The target is a DUF1033 family protein from Jeotgalibacillus. Its binding site combines acidic loops, exposed aromatic side chains and a patch of basic residues on its strands.

Target sequence: MWRIVQLKSDAEPWWFLDGWESDIVKEWTFETKKDSFTFYKELMEEQLLKYEKVRVKRGTQSAFWNADEFFFCDDCDEDLQVYHGFILFQQQMPFTKNHMTDDEKRFFDSIFTQQKEA

The binder is a nanobody that starts as: EVQLVESGGGVVQPGGSLRLSCAASGFTLGKYTMYWYRQAAGIERELIASISSDDHERYVKSVKGRFTISRDNSENTMYLQMNSLRAEDTGLYYCAKRRSPEEIKNVPNYEELFYWGQGTLVTVSS

This is the structural model for those sequences.
């Protein structure tokens, strides 16, 4: 079972701070690796068009943001950056570069090597 | 001017304890989310704990139950109590404050999203 989750959070998805599951806003499930990889690529391509900034860890853990989107705090002095995070799971475990073939590494790296210039 | 100064690092045996301090100036520490990061040799800085302006503490799995983040707003200082230290906890420890969304509009690098101290070295060895 393959799963993609989307988070909306003041932290990037790759930290897995305790309680991070409460930041999940959407998820998709797939029976096959192939379907999950195809969907993940299409999903990331959509985010690359919507957001000006992206950072990726471990090949598949992505954070997207725009500087003009933040969590406002009425009772404190800080605004916190909103991150739209994405994680790809194989069953209960994040699927990362350590678990990839060379072809799979190329597939995921290619999604982000065409990033827009600033 | 935002400044952060870490202290309290040192050499300790496995199973030992240390308490790190982060003295802040140029802002009221209690009104911001504050972070501890650490960096082992050859690895990027990793977040280990945060404390929100509402005193909500969060930890990564590798330190939860062993480390406690706290702060004393009257001293404008944040702390990290580290217990049951292990060899893999060796590294340079940084406190951090995120820059505002306005300040980071055009920064290219992740580390430029924060104000950092200079770090304090923790070595866990027998």
């Amino acid at each position: 079972m393959w799963r993609i989750v989307q988070l909306k959070s003041d932290a990037e998805p790759w930290w897995f701070l305790d309680g991070w599951e409460s930041d999940i806003v959407k998820e998709w499930t797939f029976e096959t690796k192939k379907d999950s990889f195809t969907f993940y690529k299409e999903l990331m391509e959509e985010q690359l068009l919507k957001y000006e900034k992206v950072r990726v860890k471990r090949g598949t853990q992505s954070a997207f943001w725009n500087a003009d989107e933040f969590f406002f705090c009425d009772d404190c002095d800080e605004d916190l950056q909103v991150y739209h995070g994405f994680i790809l799971f194989q069953q209960q475990m994040p699927f990362t570069k350590n678990h990839m073939t060379d072809d799979e590494k190329r597939f995921f790296d290619s999604i982000f090597t065409q990033q827009k210039e600033a | 001017e935002v400044q952060l100064v870490e202290s309290g690092g040192g050499v300790v045996q496995p199973g030992g304890s240390l308490r790190l301090s982060c003295a802040a100036s140029g802002f009221t520490l209690g009104k911001y989310t504050m972070y501890w990061y650490r960096q082992a040799a050859g690895i990027e800085r990793e977040l280990i704990a945060s404390i929100s302006s509402d005193d909500h503490e969060r930890y990564v799995k590798s330190v939860k139950g062993r480390f406690t983040i706290s702060r004393d707003n009257s001293e404008n200082t944040m702390y990290l109590q580290m217990n049951s230290l292990r060899a893999e906890d060796t590294g340079l420890y940084y406190c951090a404050k995120r820059r505002s969304p306005e300040e980071i509009k055009n920064v290219p690098n992740y580390e430029e999203l924060f104000y950092w101290g200079q770090g304090t070295l923790v070595t866990v060895s027998s």

All structures and outcomes here are computed rather than measured, so read every effect on binding as a prediction. Numbering runs sequentially along each chain, without an antibody scheme. Each variant makes swaps in the reference, the best binder so far, and is compared with it.

## Variant 1: positions 58 and 105

Arg58 to Ala changes a CDR2 residue that rests against the target's Leu17. It comes with Lys105 to Gln in CDR3, where the lysine only grazes target Lys53 and Ala67.

The pair is a large loss for predicted binding. No reliable pose emerges, so new contacts are unknown. Arg58, the more engaged residue, is the likelier cause.

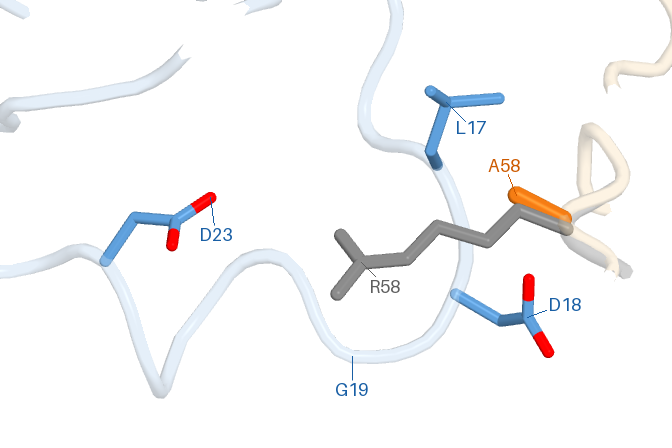
Arg58 to Ala, overlaid on the reference pose, with the old side chain gray, the new one orange and target Leu17, Asp18, Gly19 and Asp23 blue. Only one of the repeated predictions is pictured each time, with dashes for its possible hydrogen bonds; some don't hold up in repeat predictions, and the text doesn't count them.

## Variant 2: positions 31 and 109

The swaps are Lys31 to Arg in CDR1 and Asn109 to Phe in CDR3. Lys31 lies against target Asp77, while Asn109 has no steady partner.

Computed against the reference, the outcome is positive for binding, and both swaps carry forward. Arg31 adds a salt bridge and a backbone-to-backbone hydrogen bond with Asp77, and touches target Cys76. Elsewhere, binder Arg58 gains a hydrogen bond to the backbone of target Asp18. Phe109 stays unengaged, so arginine's fit to the acidic loop is a plausible, though unisolated, explanation.

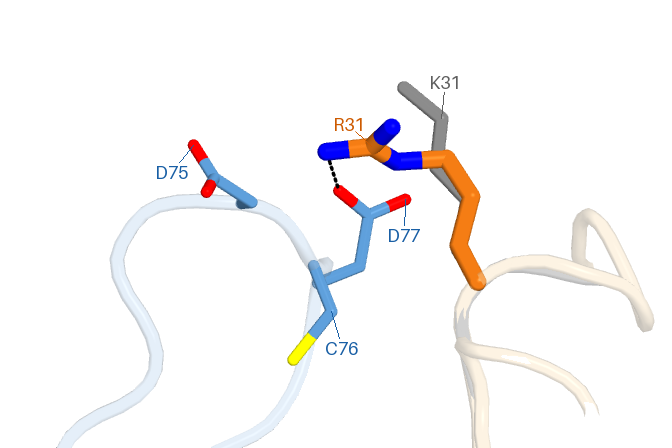
Lys31 to Arg beside target Asp75, Cys76 and Asp77.

## Variant 3: positions 59, 101 and 104

Tyr59 to His in CDR2 joins Pro101 to Phe and Ile104 to Asp in CDR3. Tyr59 hydrogen-bonds through its backbone to target Asp18, Pro101 meets target Phe70 and Asp79, and Ile104 touches target Gln81.

The modelled effect is unfavorable for binding. His59 and Phe101 keep their predecessors' contacts, but Asp104 loses Gln81. Binder Arg98 also loses its salt bridge to target Glu12, and Lys105 lets go of target Lys53 and Ala67. An added negative charge near an acidic surface may unsettle CDR3.

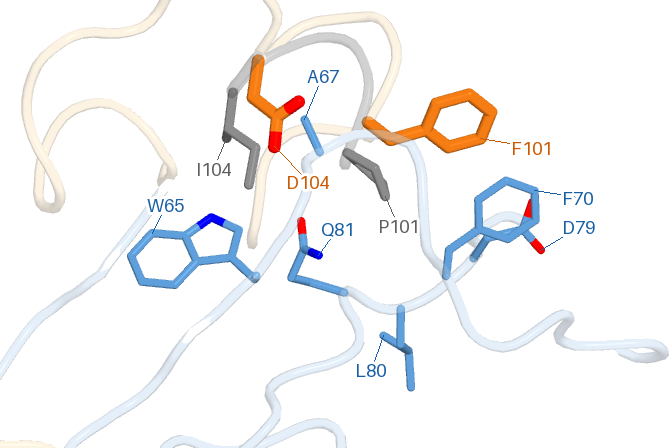
Pro101 to Phe and Ile104 to Asp, with target Phe70, Asp79 and Gln81.

## Variant 4: position 32

Consider Tyr32 to His, at a CDR1 position lying against target Asp77 and Glu78.

It improves predicted binding and joins the reference. His32 touches the same residues, while binder Arg58 loses its hydrogen bond to target Asp18. The contacts don't explain the gain.

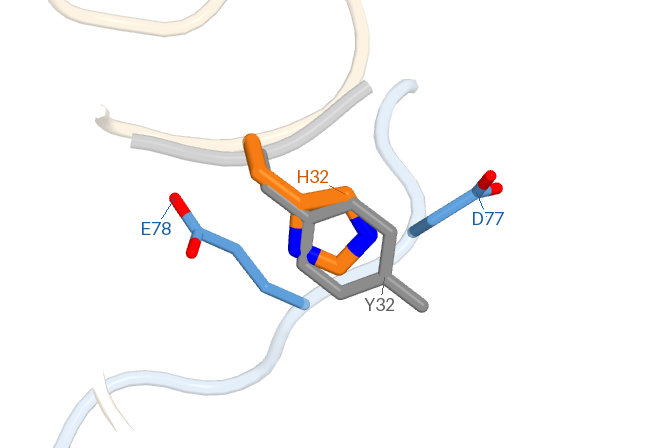
Tyr32 to His next to target Asp77 and Glu78.

## Variant 5: positions 101 and 113

CDR3 receives Pro101 to Arg and Leu113 to Tyr. The proline sits against target Phe70 and Asp79, and the leucine merely brushes target Glu12 and Tyr83.

Together they are a gain for predicted binding, and both are kept. Arg101 retains Phe70 and forms a salt bridge with Asp79. Tyr113 leans on target Trp65 and hydrogen-bonds to target Lys53, while binder Arg58 regains its bond to target Asp18. Charge pairing, aromatic packing or both could be responsible.

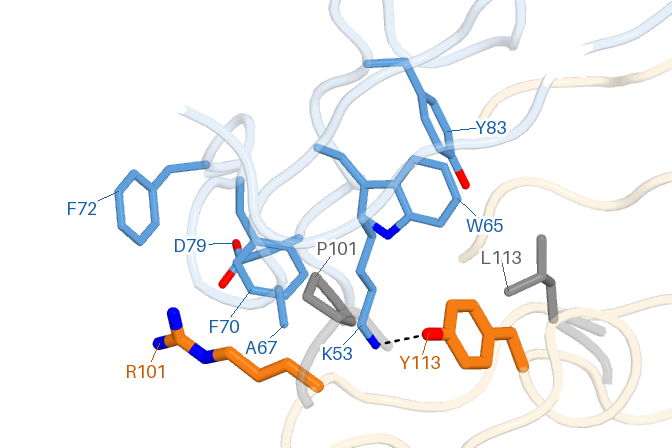
Pro101 to Arg and Leu113 to Tyr among target Lys53, Trp65, Phe70 and Asp79.

## Variant 6: positions 55, 104 and 114

Asp55 to Gly in CDR2 accompanies Ile104 to Leu and Phe114 to Tyr in CDR3. None of these positions steadily contacts the target in the reference.

The computed comparison comes out positive for binding, so all three carry forward. The new residues find no partners either. Binder Tyr110 gains contact with target Trp65 and Tyr113 loses its bond to target Lys53, which leaves the reason unclear.

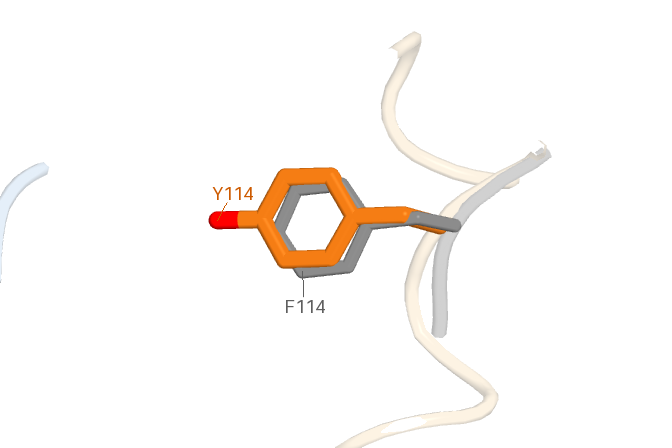
Phe114 to Tyr, with no target residue close enough to draw.

## Variant 7: positions 105 and 107

Lys105 to Glu and Val107 to Ala alter CDR3 residues that currently have no lasting hold on the target.

The expected effect on binding is neutral, and the reference stays. Glu105 remains free and Ala107 only skims target Lys53, suggesting a tolerant stretch of the loop.

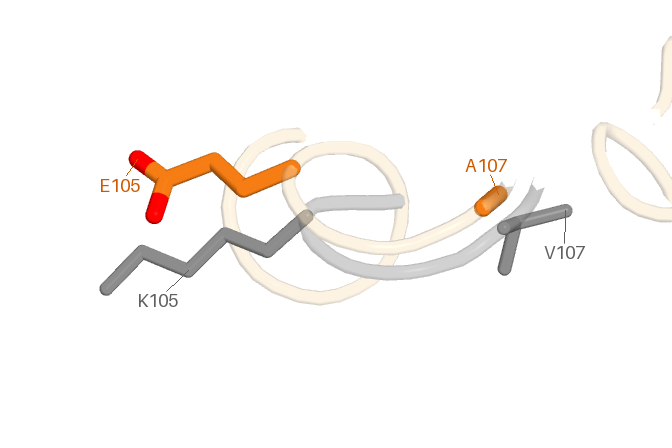
Lys105 to Glu and Val107 to Ala, with no target residue near enough to show.

## Variant 8: positions 35, 98 and 110

Take Tyr35 to Val in CDR1, with Arg98 to Trp and Tyr110 to Glu in CDR3. Tyr35 grazes target Leu80, and Arg98 hydrogen-bonds to target Tyr83. Tyr110 nestles against target Glu12, Arg55 and Trp65, hydrogen-bonding to Glu12.

This combination greatly worsens predicted binding. The pose shifts, with Trp98 reaching target Ala11 and the backbone of Asp10. Val35 has no partner, Glu110 hardly reaches Arg55, and binder Tyr113 leaves Trp65. New contacts from binder residues 99 to 101 don't compensate. Replacing a well-packed ring with an acid near Glu12 probably contributes.

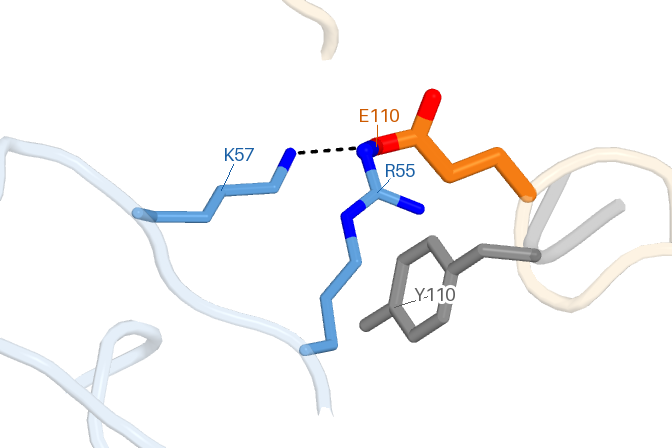
Tyr110 to Glu near target Arg55 and Lys57, with the old binder overlaid on the new pose.

## Variant 9: positions 32 and 109

His32 to Arg is paired with Phe109 to Tyr. His32 touches target Asp77 and Glu78, while Phe109 is unengaged.

The pair is binding-neutral in the prediction and is not kept. Arg32 touches only Glu78, and Tyr109 remains free. Despite its acidic neighbors, this arginine forms no salt bridge.

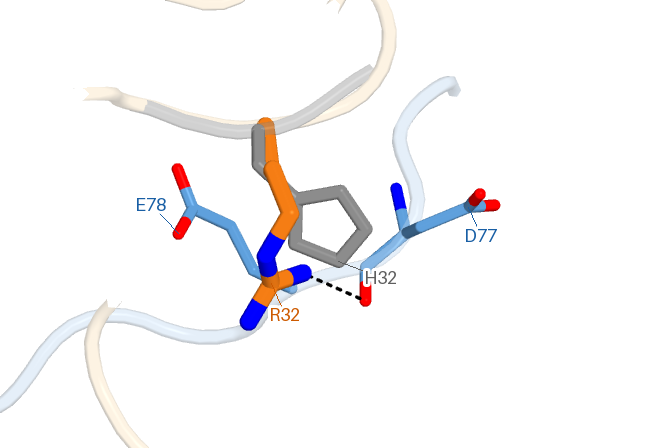
His32 to Arg beside target Asp77 and Glu78.

## Variant 10: positions 101 and 113

Arg101 to Pro and Tyr113 to Leu restore the starting residues. In the current reference, Arg101 touches target Phe70, and Tyr113 both packs against and hydrogen-bonds to target Trp65.

Set against the reference, the computed outcome is negative for binding. Pro101 meets target Phe70 and Asp79, but Leu113 only brushes target Tyr83. Losing the Trp65 contact is a likely cost, although the swaps again come together.

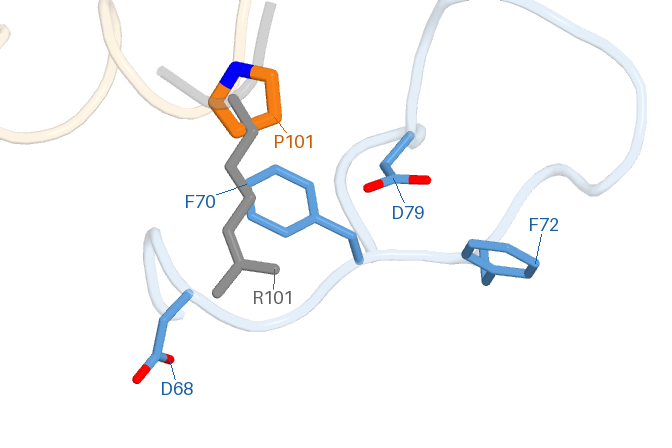
Arg101 to Pro with target Asp68, Phe70, Phe72 and Asp79.

## Variant 11: positions 35, 59 and 113

The swaps are Tyr35 to Gln, Tyr59 to Phe and Tyr113 to Gly. On the target, these tyrosines respectively graze Leu80, bond to Asp18 and hold Trp65.

The predicted effect on binding is unfavorable. Phe59 preserves the backbone bonds, which need no hydroxyl. Gln35 and Gly113 make no steady contact, and binder Arg58 loses a salt bridge to target Asp23. The missing ring at 113 is again a suspect.

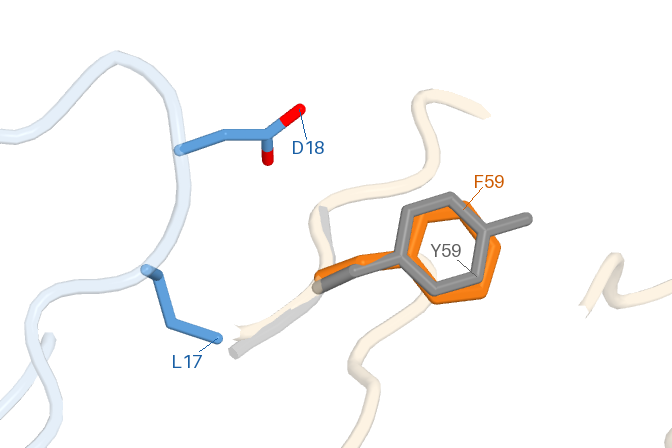
Tyr59 to Phe alongside target Leu17 and Asp18.

## Variant 12: positions 53, 58 and 59

Consider Ser53 to Asp, Arg58 to Trp and Tyr59 to Lys, all in CDR2. Ser53 skims target Cys76, Arg58 engages target Leu17, Asp18 and Asp23, and Tyr59 bonds to Asp18.

The set sharply worsens modelled binding and leaves no trustworthy pose to inspect. The resemblance to variant 1 points toward Arg58, though neither variant changes it alone.

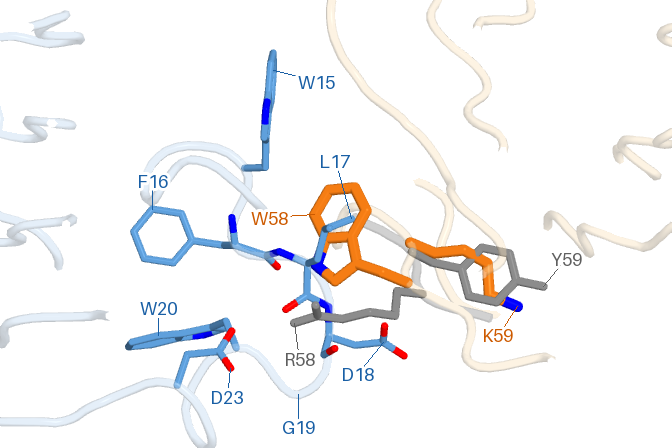
Arg58 to Trp and Tyr59 to Lys, overlaid on the reference pose near target Leu17, Asp18 and Asp23.

## Variant 13: positions 109 and 111

Phe109 to Tyr comes with Glu111 to Asp in CDR3. Phe109 has no partner, whereas Glu111 forms a salt bridge with target Arg55.

The swaps are predicted to be binding-neutral, so the reference stands. Tyr109 lightly touches target Ala118. The shorter Asp111 loses the bridge, which apparently contributes little.

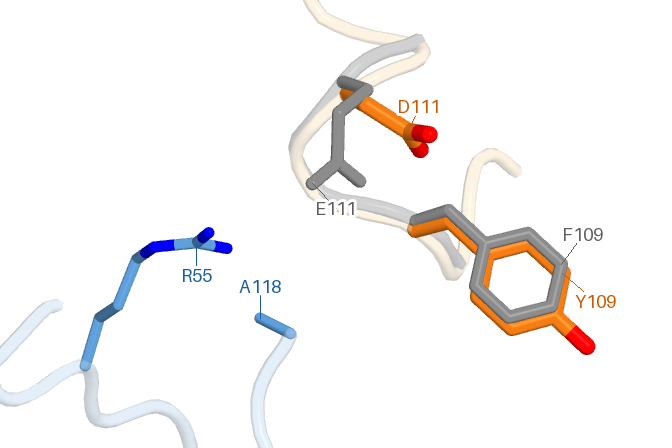
Phe109 to Tyr and Glu111 to Asp with target Arg55 and Ala118.

## Variant 14: positions 31 and 98

Here Arg31 to Tyr joins Arg98 to His. Arg31 holds target Cys76 and Asp77, and Arg98 hydrogen-bonds to target Tyr83.

The computed result against the reference is negative for binding. Tyr31 keeps the backbone bond and packing with Asp77 but loses the salt bridge and Cys76. His98 gives up Tyr83 and only grazes target Asp79 and Gln81. Binder Arg58's bridge to target Asp23 also goes. Long, positive side chains seem better suited to one or both positions.

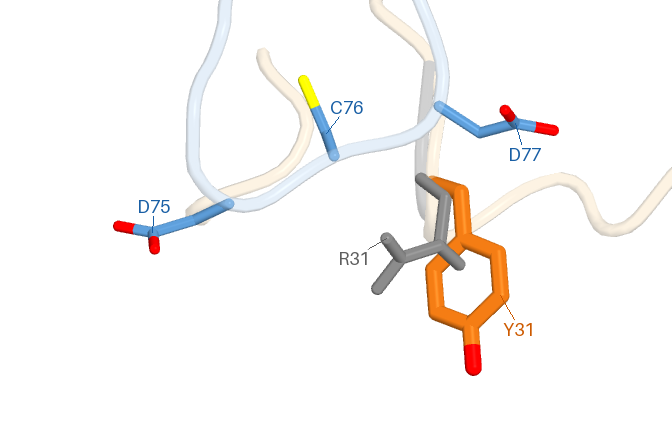
Arg31 to Tyr beside target Asp75, Cys76 and Asp77.

## Variant 15: position 109

Phe109 to Met replaces a ring that has no steady target contact.

The modelled effect is neutral for binding, and phenylalanine stays. Met109 just reaches target Ala118, consistent with a peripheral position.

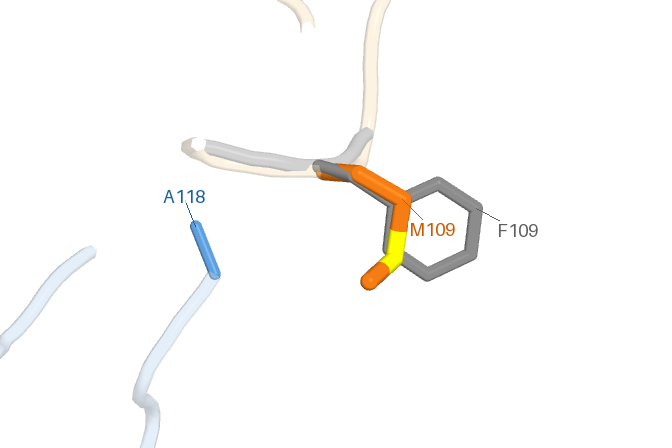
Phe109 to Met near target Ala118.

## Variant 16: positions 106 and 111

Take Asn106 to Asp with Glu111 to Asp, both in CDR3. Asn106 is unengaged, and Glu111 pairs with target Arg55.

They leave predicted binding about where it is and are not kept. Asp106 stays free, and Asp111 only brushes Arg55. Binder Arg101 gains contact with target Phe72, while Arg58 loses its bridge to target Asp23. Neither lost bridge appears essential.

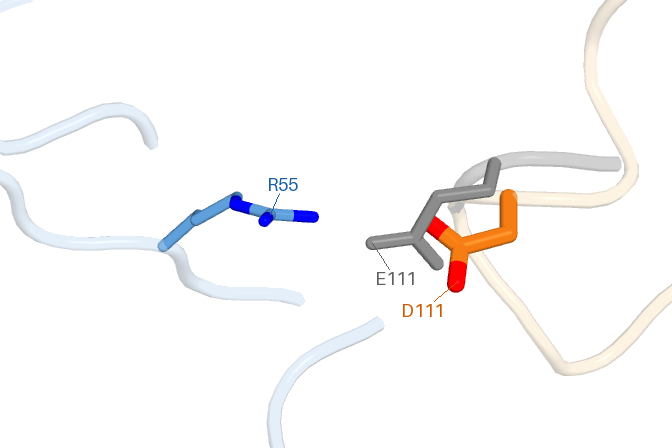
Glu111 to Asp next to target Arg55.

## What this target wants

The best design is variant 6, with far better predicted binding than the start and a confidently modelled interface. It carries Lys31 to Arg, Tyr32 to His, Asp55 to Gly, Pro101 to Arg, Ile104 to Leu, Asn109 to Phe, Leu113 to Tyr and Phe114 to Tyr.

Final sequence: EVQLVESGGGVVQPGGSLRLSCAASGFTLGRHTMYWYRQAAGIERELIASISSDGHERYVKSVKGRFTISRDNSENTMYLQMNSLRAEDTGLYYCAKRRSREELKNVPFYEEYYYWGQGTLVTVSS

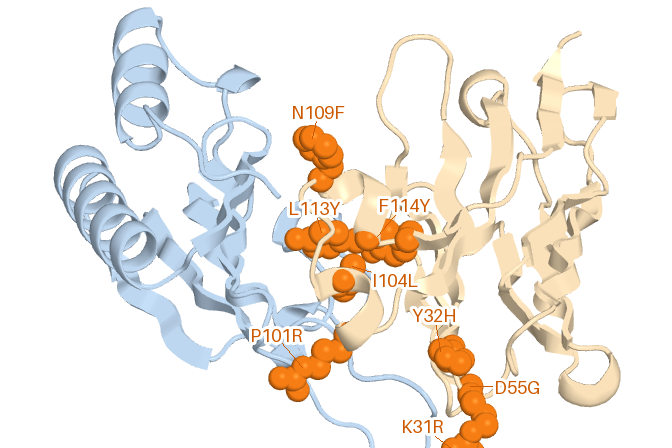
The whole final complex, with the target pale blue, the binder pale orange and side chains that differ from the start as orange spheres.

Along the target's Cys76 to Glu78 loop, the predictions favor arginine at binder position 31 and histidine over tyrosine at 32, the only gain traced to a single swap. At target Leu17 and Asp18, they favor keeping binder Arg58, while position 59 bonds through its backbone with any of the rings tried. In CDR3, they favor Arg98 toward target Tyr83, Arg101 by target Phe70, and tyrosines at 110 and 113, which combine hydrogen bonding with packing around target Trp65. Most of these preferences are inferred from grouped swaps.

Some untested binder residues also carry the modelled interface. Tyr37, Glu46 and Leu47 cover target Trp15, while Thr33, Glu44 and Lys64 pair with target Glu78, Lys57 and Asp18 respectively.

Binder positions 105 to 107, 109 and 111 look tolerant. The predictions argue against removing the arginines at 31, 58 and 98, stripping the rings from 110 and 113, or placing acids at 104 and 110.